Fitting a minibinder to a methyltransferase strand edge

An exposed strand edge poses a chemical problem: its backbone can already hydrogen-bond with water, so a binder must replace those bonds while accommodating the oily, polar and charged side chains nearby. The target here, a putative methyltransferase from Sphingomonadaceae, offers such an edge, bordered by helices and loops.

Target sequence: MKLIAWSLAASLAVSSAAQAEPANIAAAVANDDRIDENEARDAERMPVEVLSWAGLEKGDRVLDLFGGNLYWGEIIAPAVGEEGHLTIWQPTQFFQPGAREAAGAFFGSQPNVSIVSTPFEGITLGEDAYDFILVNLNVHDFWWSSERFGIPEMDPDRIAVELADALAPGGRLLVIDHRGNAGEDVRAQVEATHRIDPDVVAALFGRAGLRLMETSDLLANPEDDRSVSVFDEKVRGNTDRFMHLYVKPE

Starting binder, 66 residues: MYEIPGLEIAIAYSPKNSVKIKDPKTGEYVEVRVKRNPETGKLEAFATNLKTGETEKVKAPIREFQ

Computed backbone of the complex, before any changes:
Amino acid sequence: MKLIAWSLAASLAVSSAAQAEPANIAAAVANDDRIDENEARDAERMPVEVLSWAGLEKGDRVLDLFGGNLYWGEIIAPAVGEEGHLTIWQPTQFFQPGAREAAGAFFGSQPNVSIVSTPFEGITLGEDAYDFILVNLNVHDFWWSSERFGIPEMDPDRIAVELADALAPGGRLLVIDHRGNAGEDVRAQVEATHRIDPDVVAALFGRAGLRLMETSDLLANPEDDRSVSVFDEKVRGNTDRFMHLYVKPE
Amino acid sequence: MYEIPGLEIAIAYSPKNSVKIKDPKTGEYVEVRVKRNPETGKLEAFATNLKTGETEKVKAPIREFQ
Repeated sequence: MKLIAWSLAASLAVSSAAQAEPANIAAAVANDDRIDENEARDAERMPVEVLSWAGLEKGDRVLDLFGGNLYWGEIIAPAVGEEGHLTIWQPTQFFQPGAREAAGAFFGSQPNVSIVSTPFEGITLGEDAYDFILVNLNVHDFWWSSERFGIPEMDPDRIAVELADALAPGGRLLVIDHRGNAGEDVRAQVEATHRIDPDVVAALFGRAGLRLMETSDLLANPEDDRSVSVFDEKVRGNTDRFMHLYVKPE
Repeated sequence: MYEIPGLEIAIAYSPKNSVKIKDPKTGEYVEVRVKRNPETGKLEAFATNLKTGETEKVKAPIREFQ
């Protein structure tokens, strides 16, 4: 029986105090090898401010849920460094192999990246696997279904539990999503506009055992009155967004 | 051959890369690594059961970047 020698890298996790340094986010954002369309989103997404606020650290094991467009992946992978790791999960319903060819050279220089696909409704994420999880603009999709994409109606609480279980103790979940209105039926609002009430999201992750640690208005947009779908030209790319930082208790 | 339903793996090939997942049928936690088969040149995936340490070849589509 042969041990895979490189599989023992997990033994380095015993030195948690050495992992308390901020990730090198500004340098990662400045990397000129990034996909042009992703760089164009920096003004609206404010990646240095967002990831600094969330406390991304060198050496973090990171999950980017729904990260198939590589926006955050191009920043997070170099920022956490070779002692860290980035896993990107993309549902098989959204996996587009041709879209990844343009990114292949970038990830070929980033030995700390893995991309994994499962069906959205069959999502499974492991246990105590990540120090930091990002879900950007996709928590509302837990309430979404689509015949076109082959996505059935799902149980958002099951998915939230998968995320909570995947976090290490003391690990953080960053949620960014399109703000919706309170008092509306959640699935109907998601279906009509792809928006979600931030209180619904906080209740979801609270039931999963995560504590809401902090919120930020950094990505708020008062010019978006939330009257139209996020795909409408009036707001596309500039929707009113909320930011929640959750922590898994120790 | 071990099968995790619907699993697809796309990685920059490196012996250091792995993914931790829970098999939805068994509830078992596994760590999946990819190796290049020296005889065929093809990438193959191997799952190590995190409780038992046992390793088994995985049936999964594997895509290499580039």

All structures and binding effects below come from computation rather than measurement. Each round alters the working design, the best binder so far, and is compared with it. Substitutions carry forward only where stated, and residues belong to the binder unless marked as the target's.

Q: In round 1, is it true that E8→D, A10→L and F65→V would leave binding unaffected?

A: No, predicted binding drops. Originally, E8 and A10 pair with the backbone of target S117 and I115, while F65 rests against target R100, G104, F107 and I115. The variant has no reliable pose, so the cause remains unresolved.

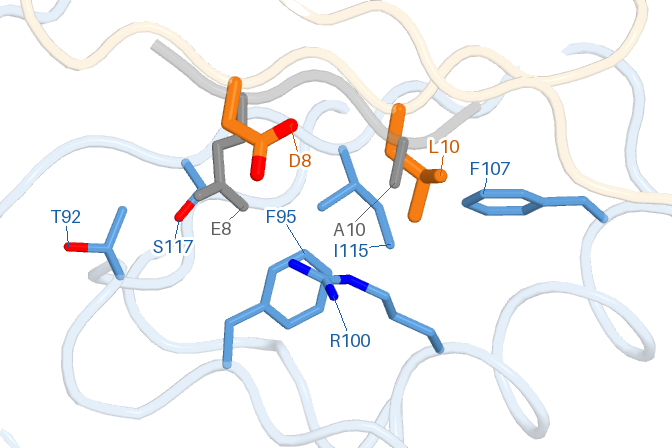
E8→D and A10→L near target T92, I115 and S117, with old side chains gray, new ones orange and target residues blue. Each close-up shows one of several predicted models, with close polar atoms joined by dashes; the discussion ignores those that don't recur across predictions.

Q: In round 2, do I9→L, A12→P and R63→Y leave affinity intact?

A: Predicted affinity actually increases greatly, and all three carry forward. Previously marginal at the interface, these positions now engage: L9 meets target V116, P12 meets target V113, and Y63 lies against target R100. Proline may stiffen the loop and tyrosine may relieve repulsion between arginines, but their contributions cannot be separated.

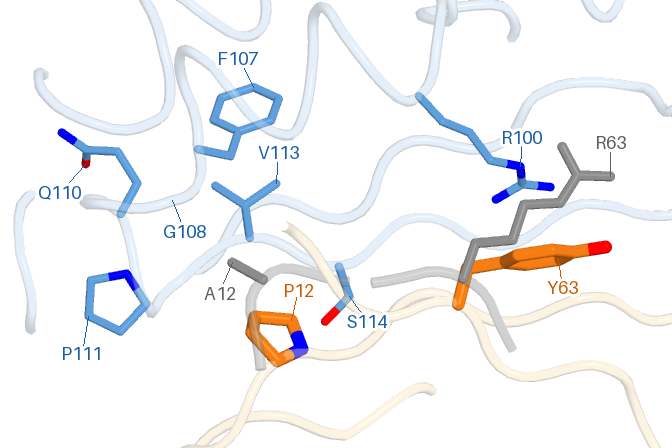
A12→P and R63→Y with target R100, P111 and V113.

Q: Is binding lost with V19→N in round 3?

A: No, predicted binding improves, and N19 joins the working design. Like valine, it sits against target V116, but its amide adds hydrogen bonds to target T87 and S114. Pairing with these hydroxyl-bearing residues probably explains the gain.

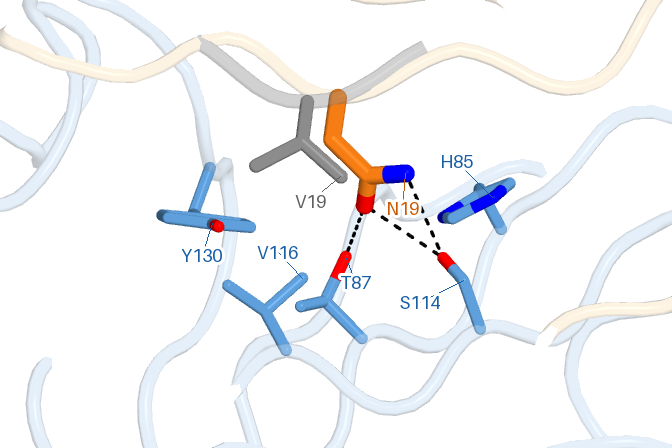
V19→N beside target T87, S114 and V116.

Q: Do A10→L, S14→N and I21→L make the binder bind better in round 4?

A: No, it is predicted to bind worse. L10 reaches target F95, N14 hydrogen-bonds to the backbone of target P111, and position 21 remains peripheral. However, N17 and K22 lose hydrogen bonds to the backbone of target V113 and L125, respectively, which may outweigh the additions.

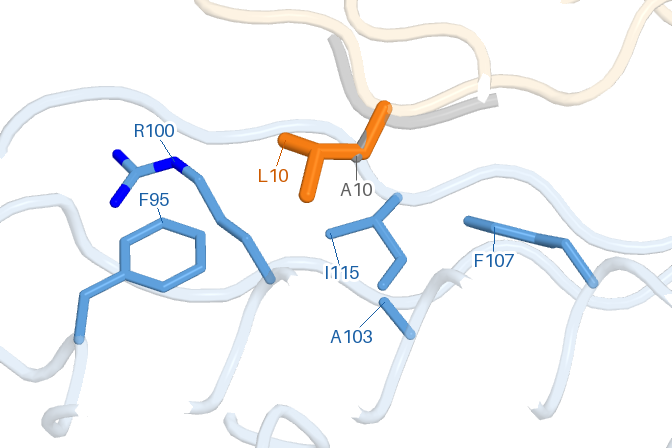
A10→L among target F95, R100 and I115.

Q: In round 5, would S14→L leave binding unaffected?

A: No, predicted binding falls sharply, leaving no trustworthy pose. S14 sits in a loop against target P111, where a larger, oily side chain may not fit.

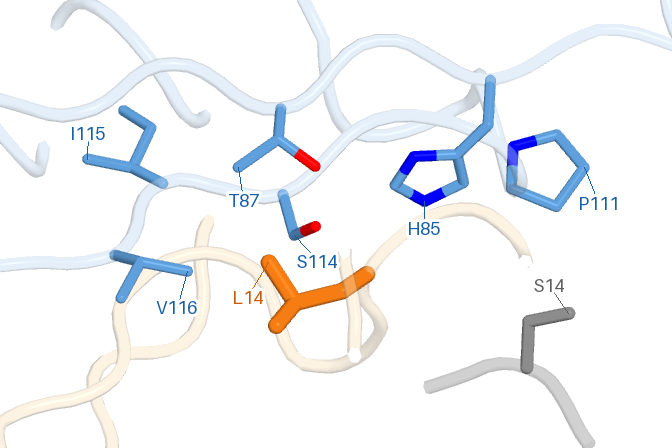
S14→L laid onto the earlier pose, near target H85, P111 and S114.

Q: Does K20→W leave affinity intact in round 6?

A: No, predicted affinity drops steeply, and the binder cannot be placed reliably. Despite the nearby positive charge of target R61, K20 hydrogen-bonds to the backbone of target G126 and D128 and touches target A129. A rigid indole may suit this acidic loop less than flexible lysine does.

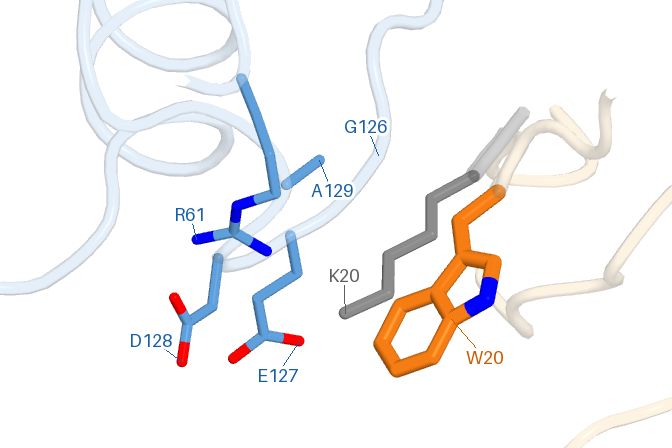
K20→W beside target R61, D128 and A129.

Q: Is binding lost with N19→V, I21→L and Y63→K in round 7?

A: Yes, modelled binding declines. V19 still touches target V116 but gives up the hydrogen bonds to target T87 and S114, reversing round 3. K63 keeps contact with target R100 but not target E101, while L21 only grazes the surface.

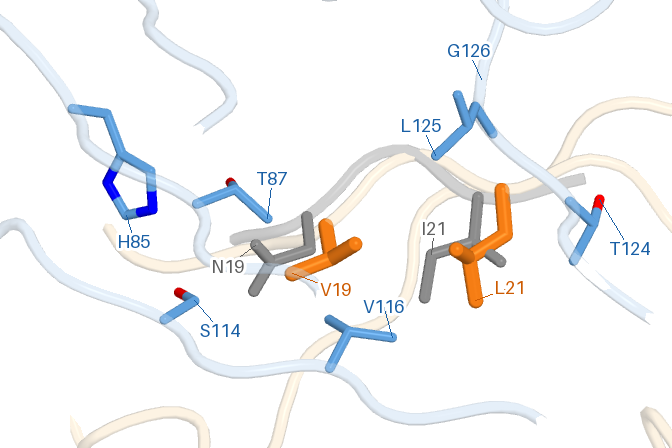
N19→V and I21→L with target T87, S114, V116 and L125.

Q: Do A10→L, P12→L and N17→Y improve binding in round 8?

A: No, predicted binding is far worse. L10 keeps its pairing with target I115, but the pose shifts and L12 meets target F107 instead of target P111. Y17 trades hydrogen bonds to target H85, P111 and V113 for contact with target V116, and N19 loses its bonds to target T87 and S114. Added bulk seems a poor replacement for this polar network.

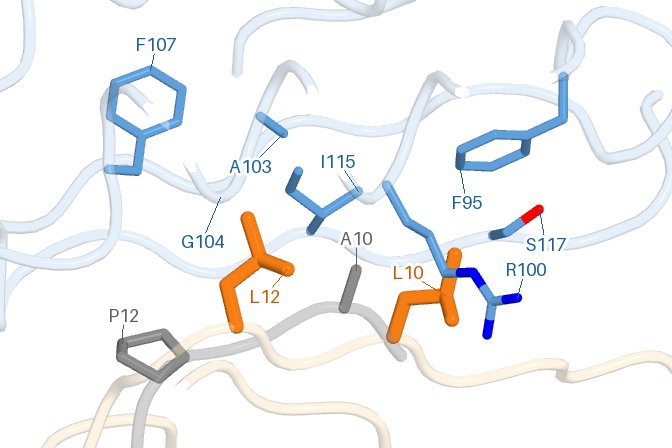
A10→L and P12→L near target F95, F107 and I115.

Q: In round 9, is it true that N19→D and Y63→R would leave binding unaffected?

A: No, computed binding plunges, and no dependable pose emerges. Aspartate lacks the amide donor that N19 can offer target T87 and S114, while arginine returns positive charge near target R100. Either could contribute.

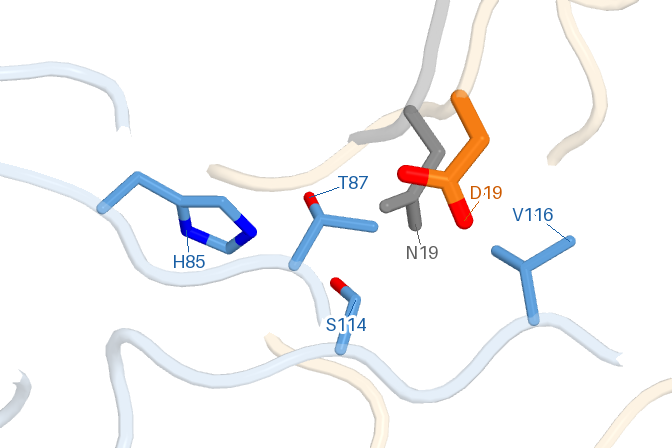
N19→D beside target H85, T87 and S114.

Q: Do A10→M, S14→D and K22→L leave affinity intact in round 10?

A: No, predicted affinity drops heavily, and the pose is uncertain. Leucine cannot reproduce the salt bridge from K22 to target E162. Methionine may also crowd target I115, and aspartate would put charge beside nonpolar target P111.

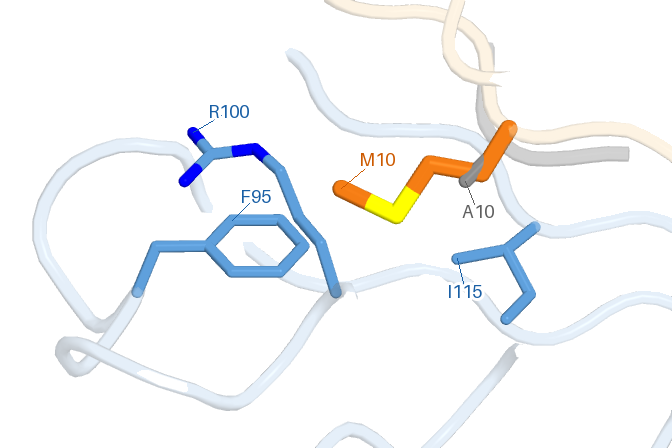
A10→M among target F95, R100 and I115.

Q: Is binding lost with E8→N in round 11?

A: Yes, predicted binding declines severely, with no convincing pose. In the working design, E8 pairs with the backbone of target S117 and forms a salt bridge with target R100. Asparagine is neutral and shorter, so charge, reach or both probably matter.

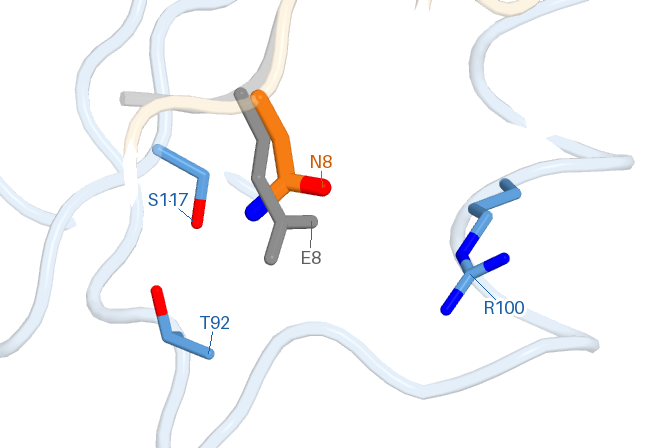
E8→N near target T92, R100 and S117.

Q: Do K22→V, P24→A and Y29→N strengthen binding in round 12?

A: No, predicted binding is much weaker, and the binder's placement is unclear. Before the change, K22 bridges to target E162, P24 touches target T124, and Y29 covers target G126 and E127. Shrinking all three plausibly removes support along this loop.

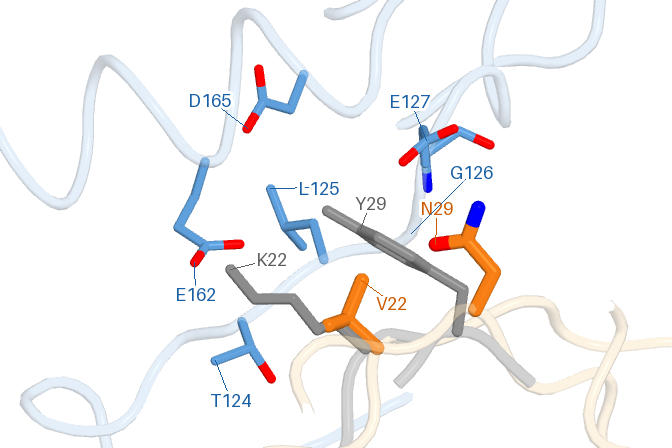
K22→V and Y29→N laid onto the earlier pose, near target T124, G126, E127 and E162.

Q: In round 13, would I21→L and I62→V leave binding unaffected?

A: No, predicted binding rises, and both enter the working design. Position 21 only brushes the target before and after, position 62 makes no lasting contact, and K22 loses some packing against target T124. The contacts do not explain this gain.

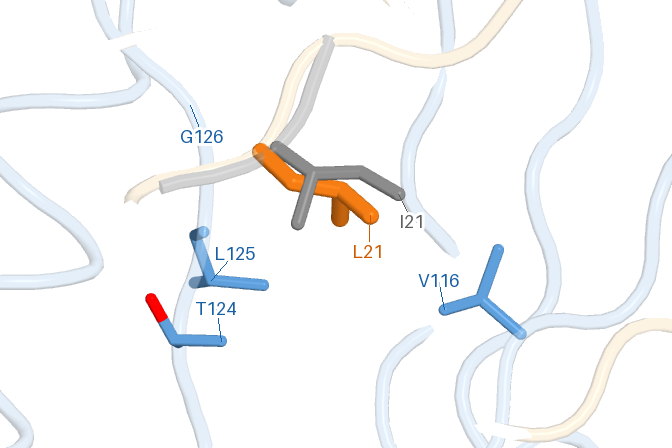
I21→L near target V116, T124, L125 and G126.

Q: Do K20→L, L21→K and Y29→V leave affinity intact in round 14?

A: No, expected affinity falls greatly, without a credible pose. Leucine may forfeit the hydrogen bond from K20 to target D128, lysine adds charge near target L125, and valine lacks the ring that covers target G126 and E127. Any of these could be responsible.

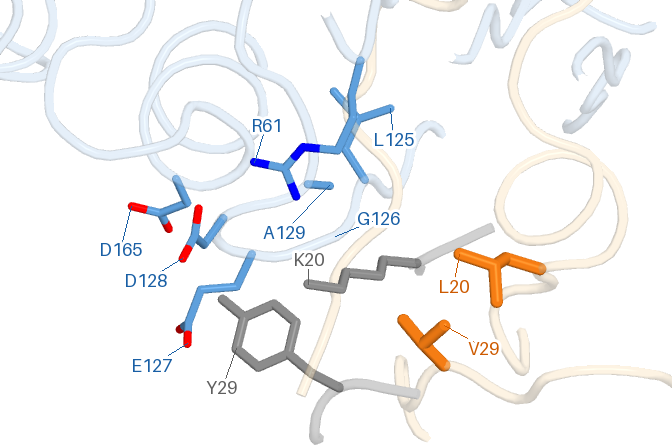
K20→L and Y29→V laid onto the earlier pose, near target G126, E127, D128 and A129.

Q: Is binding lost with S14→N and Y63→K in round 15?

A: Yes, modelled binding declines sharply. N14 leaves target P111 to hydrogen-bond with target N112, and K63 loses tyrosine's contact with target R100. A10 also stops packing against target I115, and F65 against target A103, suggesting wider loosening.

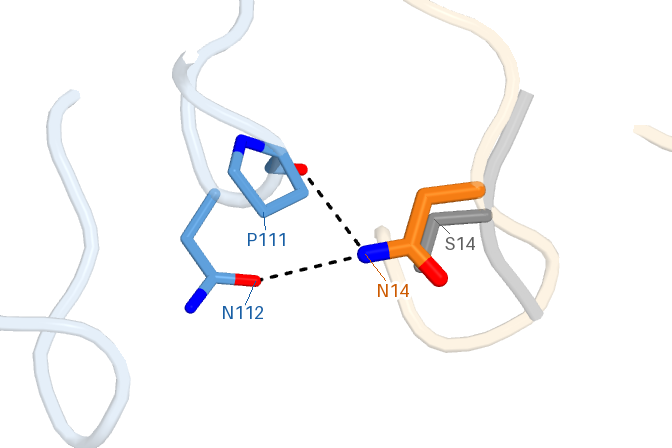
S14→N beside target P111 and N112.

Q: Does K20→Y make the binder bind better in round 16?

A: No, it is predicted to bind far worse. Tyrosine still touches target A129 and removes the like charge near target R61, but loses the hydrogen bond to target D128. A10 and I11 also lose packing. As in round 6, lysine's fit seems worth the repulsion.

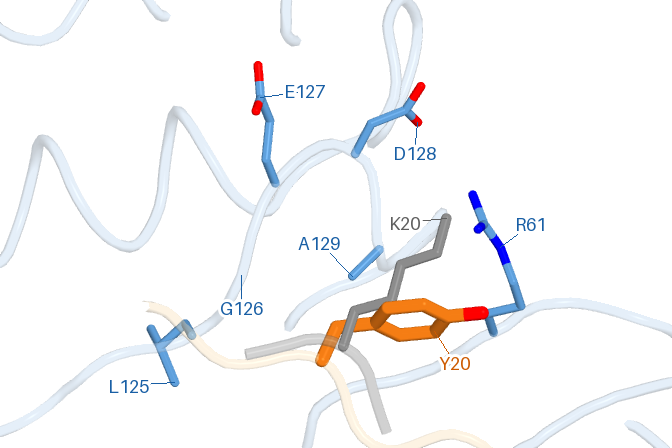
K20→Y with target R61, D128 and A129.

The best design overall comes from round 13 and carries I9→L, A12→P, V19→N, I21→L, I62→V and R63→Y. It is predicted to bind far better than the start, with a confidently modelled interface.

Final sequence: MYEIPGLELAIPYSPKNSNKLKDPKTGEYVEVRVKRNPETGKLEAFATNLKTGETEKVKAPVYEFQ

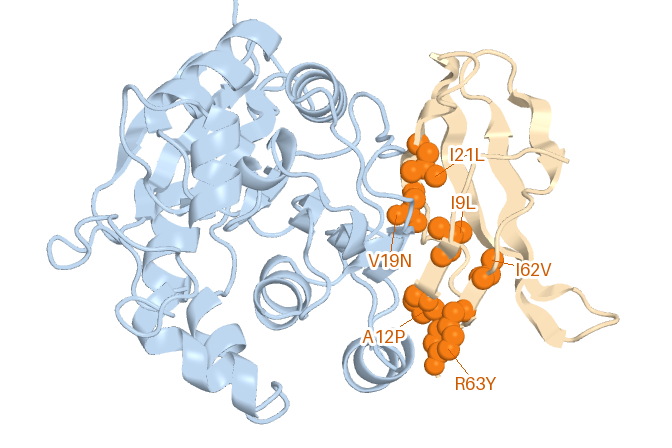
The final complex, with the target pale blue, the binder pale orange and side chains that differ from the start as orange spheres.

The predictions favor a binder strand paired through positions 8 and 10 with target S117 and I115, with glutamate at 8 reaching target R100, small alanine at 10 and leucine at 9 against target V116. They favor compact P12 and S14 beside target P111, and asparagines at 17 and 19 for hydrogen bonding. On the flanks, they prefer lysines at 20 and 22 for target D128 and E162, and aromatic rings at 29, 63 and 65 against the target's loop and helix.

They disfavor leucine at 14, aromatics at 20 and asparagine at 8, each tested alone. Larger residues at 10 also look risky, although that evidence comes only from combined substitutions.